The target was carbonic anhydrase from Halodesulfovibrio.

Target sequence: MRDRTPESALKALQEGNKRFVSNESAHPRSSYEHTIMAKELDQNFHAIATVVACSDSRVPVERIFDVGIMDTFVVRAAGNVIGIDQTGSVEYGVGVVETPLLVILGHTKCGAVQATIDKLAGDKAELTPSIHAILARIKPAVVNVLNRETELKGQSVLDASVEQNIWQGLHDLFMQSQLIRDKYTNGDVKIAGGVYDLHTGDVRWLDEKNISDVFAGVLFELKNNVK

Starting minibinder sequence: SEEEKEGFRAFALNRNFDYESDGEEIFDLLATSYDEIAAEDPAEAVPREEFDEALELLRSGDRESRAEGRRALEEIFERIP

Predicted complex (target, then binder):
């Protein structure tokens, strides 16, 4: 039985990312024999984290964290957005698989975030209605950053928006899911945000206070029926 | 309550105000919520005029004024325990 506490899960991801960055990947639980074992095992006793990440081909979740078969329940969408379908997947990972950790993983140079910035600046790129729906989920994060642009202290609008989009995704998840609000409140799941740097391979973990701040704001919105 | 103050601060500071989806009802909510919080501790409340000035900046059509309004709100919240 694998140790599946929030602390041990986060430590495992952090240590795996350190191996990835230093080119010392262990490739655990990655052989054909582990595929056979996975047919006989229940992921409820193995998976340590639910991970929301971008679909970008440069963001290989299991390699970034040097984890293997059955280690993570992965939810991928362009721009790591958390719409209704992604919320359902997260609810499955946290509520049914019962992973002790939920990670929302953004990444540098995110094309969906950049496309949202470009659109707000007047770019009329010919994108499909479904892609524009994704950008609409990112838009509040970009607007937030633009409203404080003079206070970014040298951070680019893109980099700040990548970070803010992680919190926008968490906000959307909390608004859409009483299950996740309950699991977070009861301490049944720990939530973490991180930014994967495409240049270095490092994951920068964001301040835990951001999680509680997002939650407090969501409770205010729900109490006051904000739409 | 402290939880209500924290939620109000988080909502107010993270709300994006430069989009039409933030209609009159959002600004009414902010003003009403401020009055409720100020009533809990009148001696430590920031004058309502100062809060109203921040809201007027947030309502403006230009980004620079909204950024100034957000900074003003942030300073107000730093003075409220």
């Amino acid at each position: 039985m694998r140790d599946r506490t929030p602390e041990s899960a986060l430590k495992a991801l952090q240590e795996g990312n350190k191996r990835f960055v230093s080119n010392e990947s262990a490739h655990p639980r990655s052989s054909y024999e582990h595929t056979i074992m996975a047919k006989e095992l229940d992921q409820n006793f193995h998976a340590i984290a639910t991970v929301v990440a971008c679909s970008d081909s440069r963001v290989p979740v299991e390699r970034i964290f040097d984890v293997g078969i059955m280690d993570t329940f992965v939810v991928r969408a362009a721009g790591n957005v958390i719409g209704i379908d992604q919320t359902g997947s997260v609810e499955y990972g946290v509520g049914v698989v019962e992973t002790p950790l939920l990670v929302i993983l953004g990444h540098t140079k995110c094309g969906a975030v950049q496309a949202t910035i470009d659109k707000l600046a007047g770019d009329k790129a010919e994108l499909t209605p479904s892609i524009h729906a994704i950008l609409a989920r990112i838009k509040p994060a970009v607007v937030n950053v633009l409203n404080r642009e003079t206070e970014l202290k040298g951070q680019s609008v893109l980099d700040a928006s990548v970070e803010q989009n992680i919190w926008q995704g968490l906000h959307d998840l909390f608004m859409q899911s009483q299950l996740i609000r309950d699991k977070y409140t009861n301490g049944d799941v720990k939530i973490a945000g991180g930014v994967y740097d495409l240049h270095t391979g490092d994951v920068r973990w964001l301040d835990e206070k951001n999680i509680s701040d997002v939650f407090a704001g969501v409770l205010f919105e729900l109490k006051n029926n904000v739409k | 309550s402290e939880e209500e103050k924290e939620g109000f601060r988080a909502f107010a500071l993270n709300r994006n105000f430069d989009y039409e989806s933030d209609g009159e009802e959002i600004f009414d909510l902010l003003a009403t919520s401020y009055d409720e919080i100020a009533a809990e501790d009148p001696a430590e409340a920031v004058p309502r005029e100062e809060f109203d000035e921040a809201l007027e900046l947030l309502r403006s059509g230009d980004r620079e004024s909204r950024a100034e309004g957000r900074r003003a709100l942030e300073e107000i919240f730093e003075r409220i325990p």

All structures and outcomes described here were computed, and none was measured by experiment.

## Variant 1: Phe8Leu

Phe8, in the binder's first helix, rested against the target's Phe220. With leucine in its place, predicted affinity was essentially unchanged, and the starting design was retained. Leu8 met the same ring, which suggested that this contact did not require an aromatic side chain.

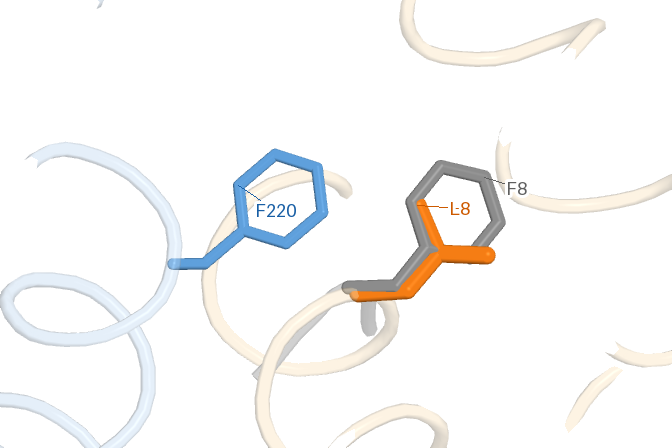
Phe8Leu beside the target's Phe220, with the old side chain gray, the new one orange and target residues blue. The close-ups each come from a single predicted structure, whose polar contacts are dashed; a bond that most other predictions lack is treated as absent in the text.

## Variant 2: Asn14Leu

Asn14, also in the first helix, formed a hydrogen bond through its backbone to the target's Asn144. The leucine variant was predicted to bind far more weakly and was discarded. It could not be placed reliably on the target. Leucine has the same backbone groups, so the loss probably reflected a need for asparagine's compact, polar side chain.

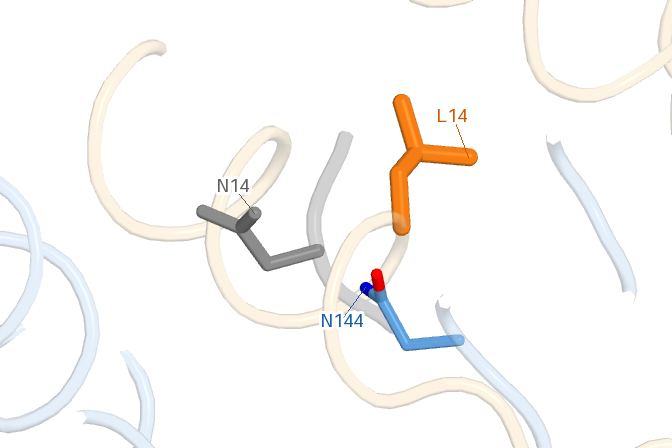
Asn14Leu and the target's Asn144, with the variant overlaid on the earlier design's pose.

## Variant 3: Leu29Phe

In the binder's second helix, Leu29 lay against the target's Phe220 and Asn224. Predicted affinity fell sharply with phenylalanine, and the edit was dropped. No dependable binding arrangement emerged. The larger, rigid ring may have fitted poorly in a space shaped for leucine.

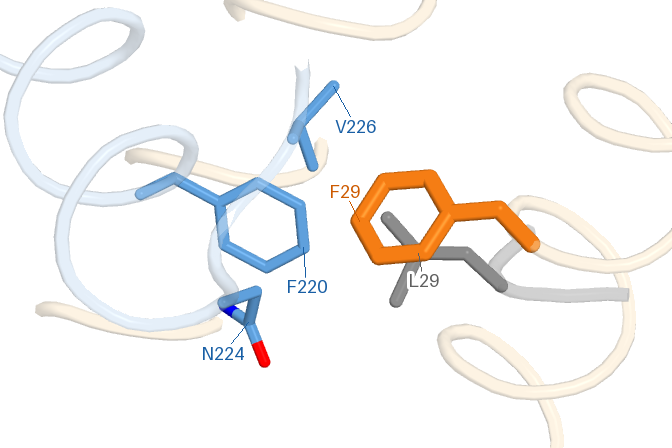
Leu29Phe with the target's Phe220, Asn224 and Val226.

## Variant 4: Asn14Tyr + Asp18Ser + Arg66Ser

Besides Asn14, this variant replaced the loop residue Asp18, which touched the target's Val143, and Arg66 in the fourth helix, which grazed the target's Asn147. It was expected to be a weaker binder than the starting design and was set aside. Its position on the target was uncertain. A bulky residue at position 14 was a plausible cause, given variant 2, but either serine could have contributed.

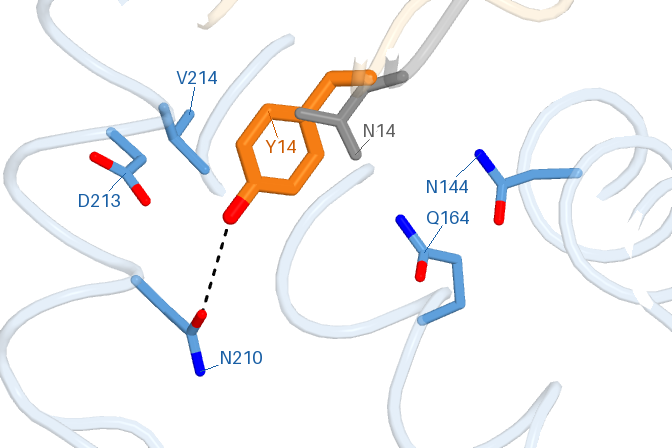
Asn14Tyr among the target's Asn144, Gln164, Asn210, Asp213 and Val214.

## Variant 5: Glu6Ala

Glu6, in the first helix, made only glancing contact with the target's Ala216. The alanine variant was predicted to bind more tightly and became the best design so far.

Ala6 was equally marginal, but the binder's Asn14 now bonded to the target's Asn144 through its side chain instead of its backbone, and Asn16 gained a hydrogen bond to the backbone of the target's Pro140. Removing a negative charge near the target's Asp213 may have let the helix settle more favorably.

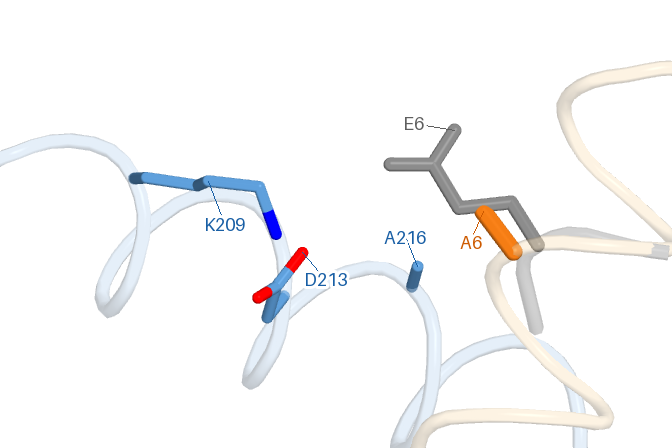
Glu6Ala near the target's Lys209, Asp213 and Ala216.

## Variant 6: Ala10Gln + Asn16Tyr + Arg63Ser

Ala10, in the first helix, brushed the target's Asp213 and Gly217. The loop residue Asn16 bonded to the target's Pro140 backbone and touched Val143, while Arg63, in the fourth helix, lay against the target's Leu146 and formed a salt bridge with Glu149. Predicted affinity fell, and the edits were not kept.

Gln10 reached the target's Asp213, and Tyr16 covered Pro140 and Val143 without the hydrogen bond. Ser63 lost hold of the target altogether. The missing polar interactions may have outweighed the added packing, although the edits could not be separated.

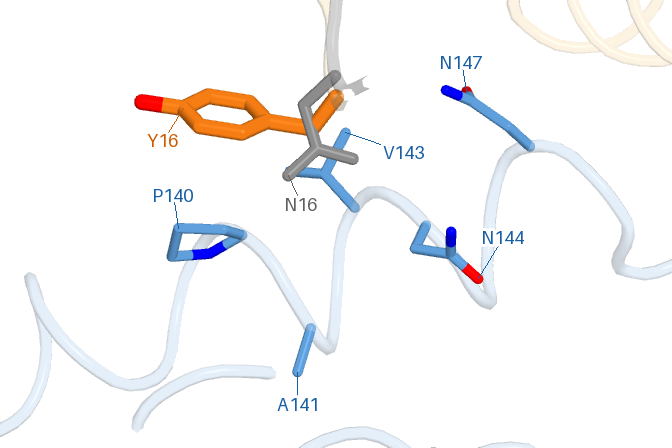
Asn16Tyr with the target's Pro140, Ala141, Val143, Asn144 and Asn147.

## Variant 7: Ala6Val + Arg66Lys + Ala67Arg

Ala6 grazed the target's Ala216. In the fourth helix, Arg66 had no lasting contact, and Ala67 only just reached the target's Asn147 and Glu151. This variant was expected to be a stronger binder and replaced variant 5 as the best design so far.

Val6 sat more fully against the target's Ala216, whereas Lys66 merely skimmed Asn147. Arg67 lay along the target's Asn147 and Arg148 and formed hydrogen bonds to the backbone of Leu146 and Arg148. Carbonyl groups exposed at the end of a helix are good partners for arginine, making this a likely contributor, though valine's packing may also have helped.

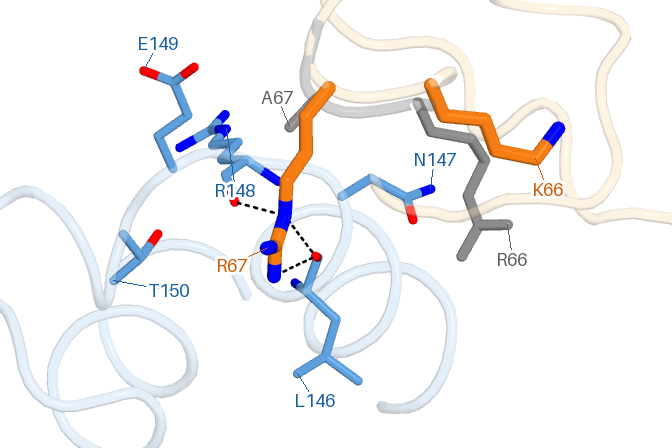
Ala67Arg and Arg66Lys beside the target's Leu146, Asn147, Arg148, Glu149 and Thr150.

## Variant 8: Asn16Pro

By this stage the binder's Asn16 bonded to the backbone of the target's Pro140 and Asn144 and touched Val143 and Asn144. Predicted affinity rose with proline, and the edit was carried forward.

Pro16 gave up those hydrogen bonds but nestled against all three target residues. Nearby, the backbone of the binder's Phe17 bonded to the target's Asn147, and Asp18 formed a salt bridge with the target's Lys139. Proline restricts backbone rotation and may have held the loop in a shape that suited these neighbors.

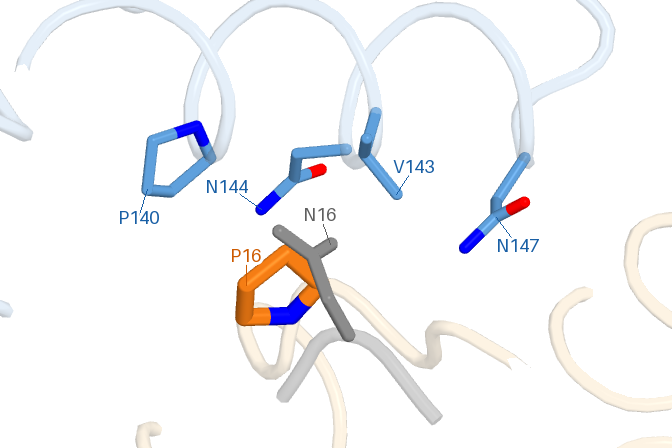
Asn16Pro with the target's Pro140, Val143, Asn144 and Asn147.

## Variant 9: Phe8Leu + Tyr19Glu + Glu74Arg

Phe8 still rested on the target's Phe220, while neither Tyr19 in the loop nor Glu74 in the fourth helix made persistent contact. The combination was predicted to bind more tightly, making it the best design so far.

Leu8 kept its contact, and Glu19 stayed clear of the target. Arg74 formed a salt bridge with the target's Glu151, and the binder's Glu20 gained one with the target's Lys139, although Arg63 and Arg67 each lost a hydrogen bond. Since Phe8Leu alone had been neutral in the starting design, the other edits were the likelier causes, with the charge reversal facing an acidic target loop offering the simplest explanation.

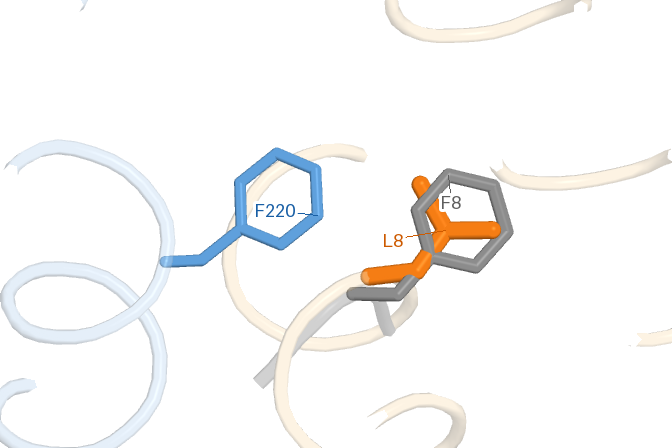
Phe8Leu next to the target's Phe220.

## Variant 10: Phe51Met + Glu56Ala + Lys66Phe

Phe51 and Glu56, in the binder's third helix, did not engage the target, and Lys66 lightly touched the target's Asn147. A large fall in predicted affinity followed, so variant 9 was retained.

None of the new residues made stable contact. The binder's Glu20 lost its salt bridge, and Arg67 no longer lay against the target's Asn147 and Glu149. The effect seemed indirect, perhaps arising from altered packing within the binder.

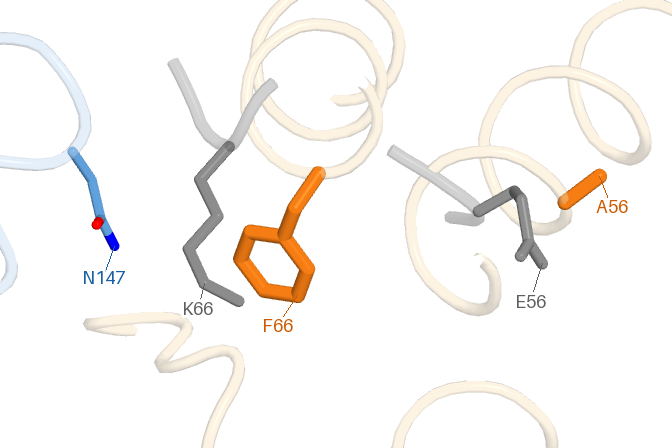
Lys66Phe and Glu56Ala, with the target's Asn147.

## Variant 11: Ser60Glu

Ser60 occupied a binder loop that made no regular contact with the target. Glutamate left predicted affinity about level and was not adopted. It too remained outside the interface, and new contacts between the binder's Arg63 and the target's Asn147 brought no evident benefit.

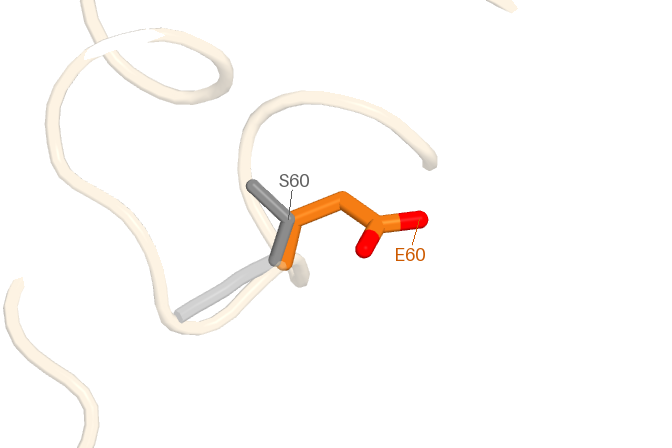
Ser60Glu, with no target residue near enough to be drawn.

## Variant 12: Arg15His + Asp18Ser + Leu29Met

The loop residue Arg15 skimmed the target's Asn144, Asn147 and Val226. Asp18 paired with the target's Lys139, and Leu29 met its Phe220 and Asn224. This variant was expected to be a much weaker binder and was rejected.

Met29 preserved leucine's contacts, but His15 brushed only the target's Asn144, and Ser18 could form no salt bridge. The binder's Arg67 also lost a salt bridge to the target's Glu149. Weaker charge pairing could have explained the result, although no single edit was shown to be responsible.

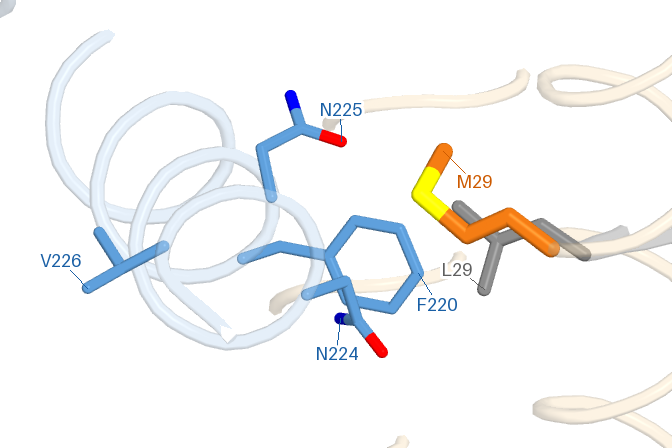
Leu29Met with the target's Phe220, Asn224, Asn225 and Val226.

## Variant 13: Thr32Ser

Thr32, in the second helix, had no consistent partner on the target. The serine variant was predicted to bind about as tightly, and threonine was kept. The contacts were unchanged, as seemed reasonable for the removal of a methyl group outside the interface.

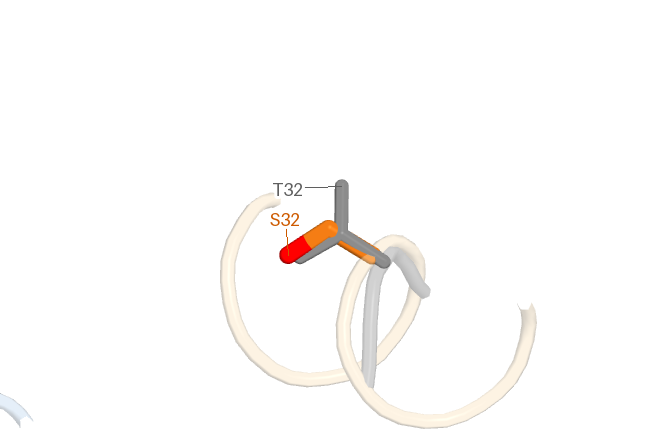
Thr32Ser, with no target residue within drawing range.

## Variant 14: Asn14Ile + Asp18Met + Ser33Met

Asn14 bonded through its backbone to the target's Asn144, Asp18 paired with the target's Lys139, and Ser33, in the second helix, touched the target's Phe220. Predicted affinity fell steeply, and all three edits were discarded.

The modelled complex was too uncertain for contacts to be assigned. Each edit had exchanged a small polar residue for a hydrophobic one. The result agreed with the earlier losses on replacing Asn14, but removal of the Asp18 charge or crowding at position 33 could also have mattered.

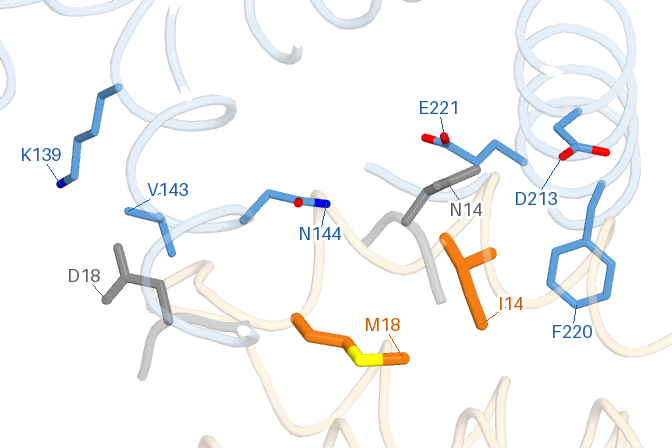
Asn14Ile and Asp18Met overlaid on the earlier design's pose, with the target's Lys139, Val143, Asn144, Asp213, Phe220 and Glu221.

## Variant 15: Gly7Val + Phe17Asn + Arg70Glu

Gly7, in the first helix, just touched the target's Ala216, Gly217 and Phe220, and the backbone of Phe17 bonded to the target's Asn147. Arg70, in the fourth helix, lay against the target's Asn147 and similarly charged Arg148 while pairing with Glu151. The variant was predicted to bind much more weakly and was not pursued.

No trustworthy placement was obtained. Valine may have obstructed the close approach that glycine allowed, glutamate may have repelled the target's Glu151, and losing the Phe17 ring may have loosened the loop.

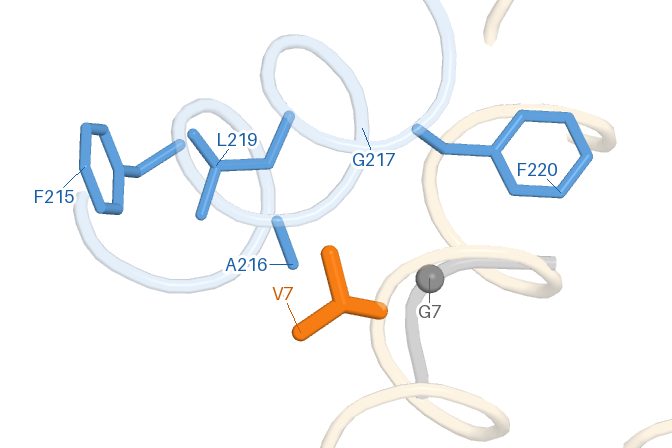
Gly7Val overlaid on the earlier design's pose, with the target's Phe215, Ala216, Gly217, Leu219 and Phe220.

## Variant 16: Glu24Asp + Lys66Phe + Arg67Ala

Glu24, in the second helix, lay off the interface, and Lys66 grazed the target's Asn147. Arg67 rested along the target's Asn147 and Glu149, forming a salt bridge with the latter. The result was expected to be a far weaker binder, leaving variant 9 in place.

Asp24 made no lasting contact, and Phe66 leaned on the target's Asn147. Ala67 retained only faint contacts, and the binder's Phe17 lost its hydrogen bond. Removal of the arginine was a plausible cause, but Lys66Phe had also accompanied the large loss in variant 10.

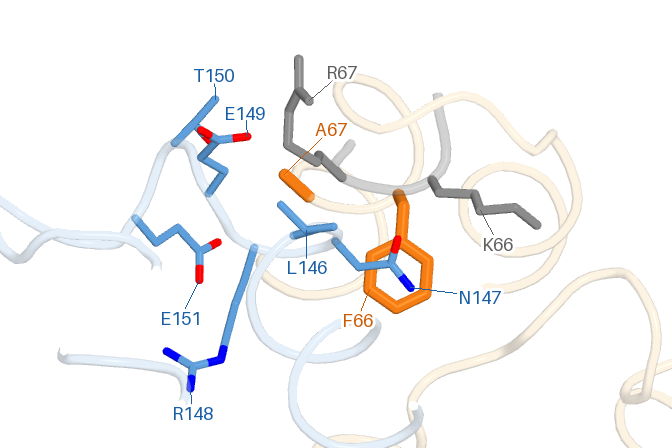
Arg67Ala and Lys66Phe beside the target's Leu146, Asn147, Arg148, Glu149, Thr150 and Glu151.

## Variant 17: Glu56Ala

Glu56, in the third helix, was not part of the interface. With alanine alone, predicted affinity held steady, and the edit was not retained. Ala56 likewise stayed away from the target. This pointed to Phe51Met, Lys66Phe or a combined effect as the source of the loss in variant 10.

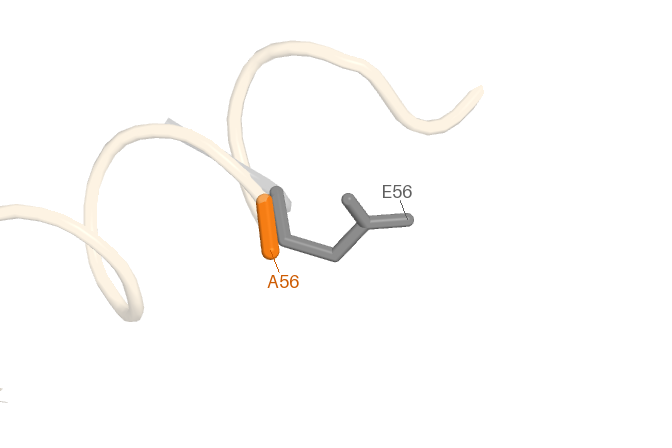
Glu56Ala, with no target residue close enough to appear.

## Variant 18: Tyr34Phe

Tyr34, in the second helix, made no sustained contact with the target. Phenylalanine produced no appreciable change in predicted affinity and was not adopted. It also remained off the interface, and although the binder's Arg63 gained a hydrogen bond to the target's Asn147, the tyrosine hydroxyl appeared to matter little.

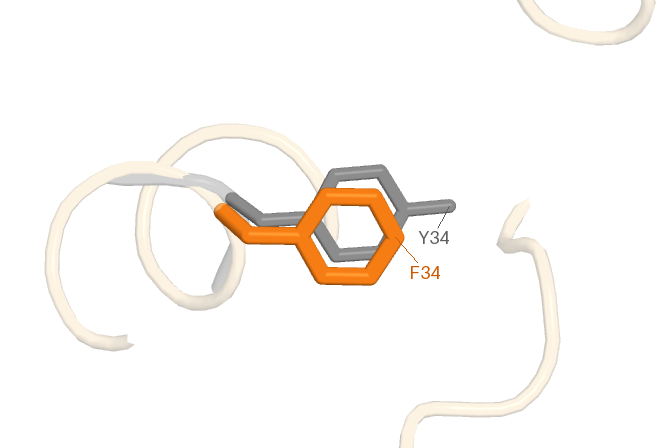
Tyr34Phe, with no target residue near enough to be shown.

## The final design and the target's preferences

Variant 9 was the best design overall, carrying Glu6Val + Phe8Leu + Asn16Pro + Tyr19Glu + Arg66Lys + Ala67Arg + Glu74Arg. It was predicted to bind far more tightly than the starting design, with a confidently modelled interface.

Final sequence: SEEEKVGLRAFALNRPFDEESDGEEIFDLLATSYDEIAAEDPAEAVPREEFDEALELLRSGDRESKREGRRALREIFERIP

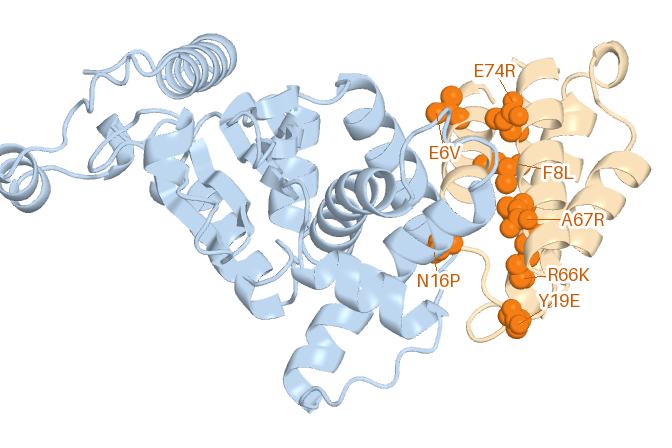
The final complex, with the target pale blue, the binder pale orange and side chains that differ from the start as orange spheres.

Around the target's Phe220, the predictions favored a close, largely hydrophobic fit from the binder's Leu8, Phe11, Leu29 and Ser33, flanked by a salt bridge from Glu4 to the target's Lys223. Binder position 8 accepted leucine or phenylalanine, and position 6, facing the target's Ala216, suited a small, uncharged residue.

Along the target helix from Lys139 to Asn147, they favored asparagine at binder position 14, proline at 16, a backbone hydrogen bond from Phe17, and acidic residues at 18 and 20 to meet the target's Lys139. At the target loop bearing Glu149 and Glu151, they favored long, positively charged side chains, supplied by the binder's arginines at 63, 67, 70, 71 and 74.

The predictions argued most directly against leucine at binder position 14 and phenylalanine at 29. Evidence from combined edits also cautioned against other bulky residues at 14, enlarging Gly7 or Ser33, placing phenylalanine at 66, and removing the charges at 18, 63, 67 or 70. Single edits away from the interface, at 32, 34, 56 and 60, offered no predicted advantage.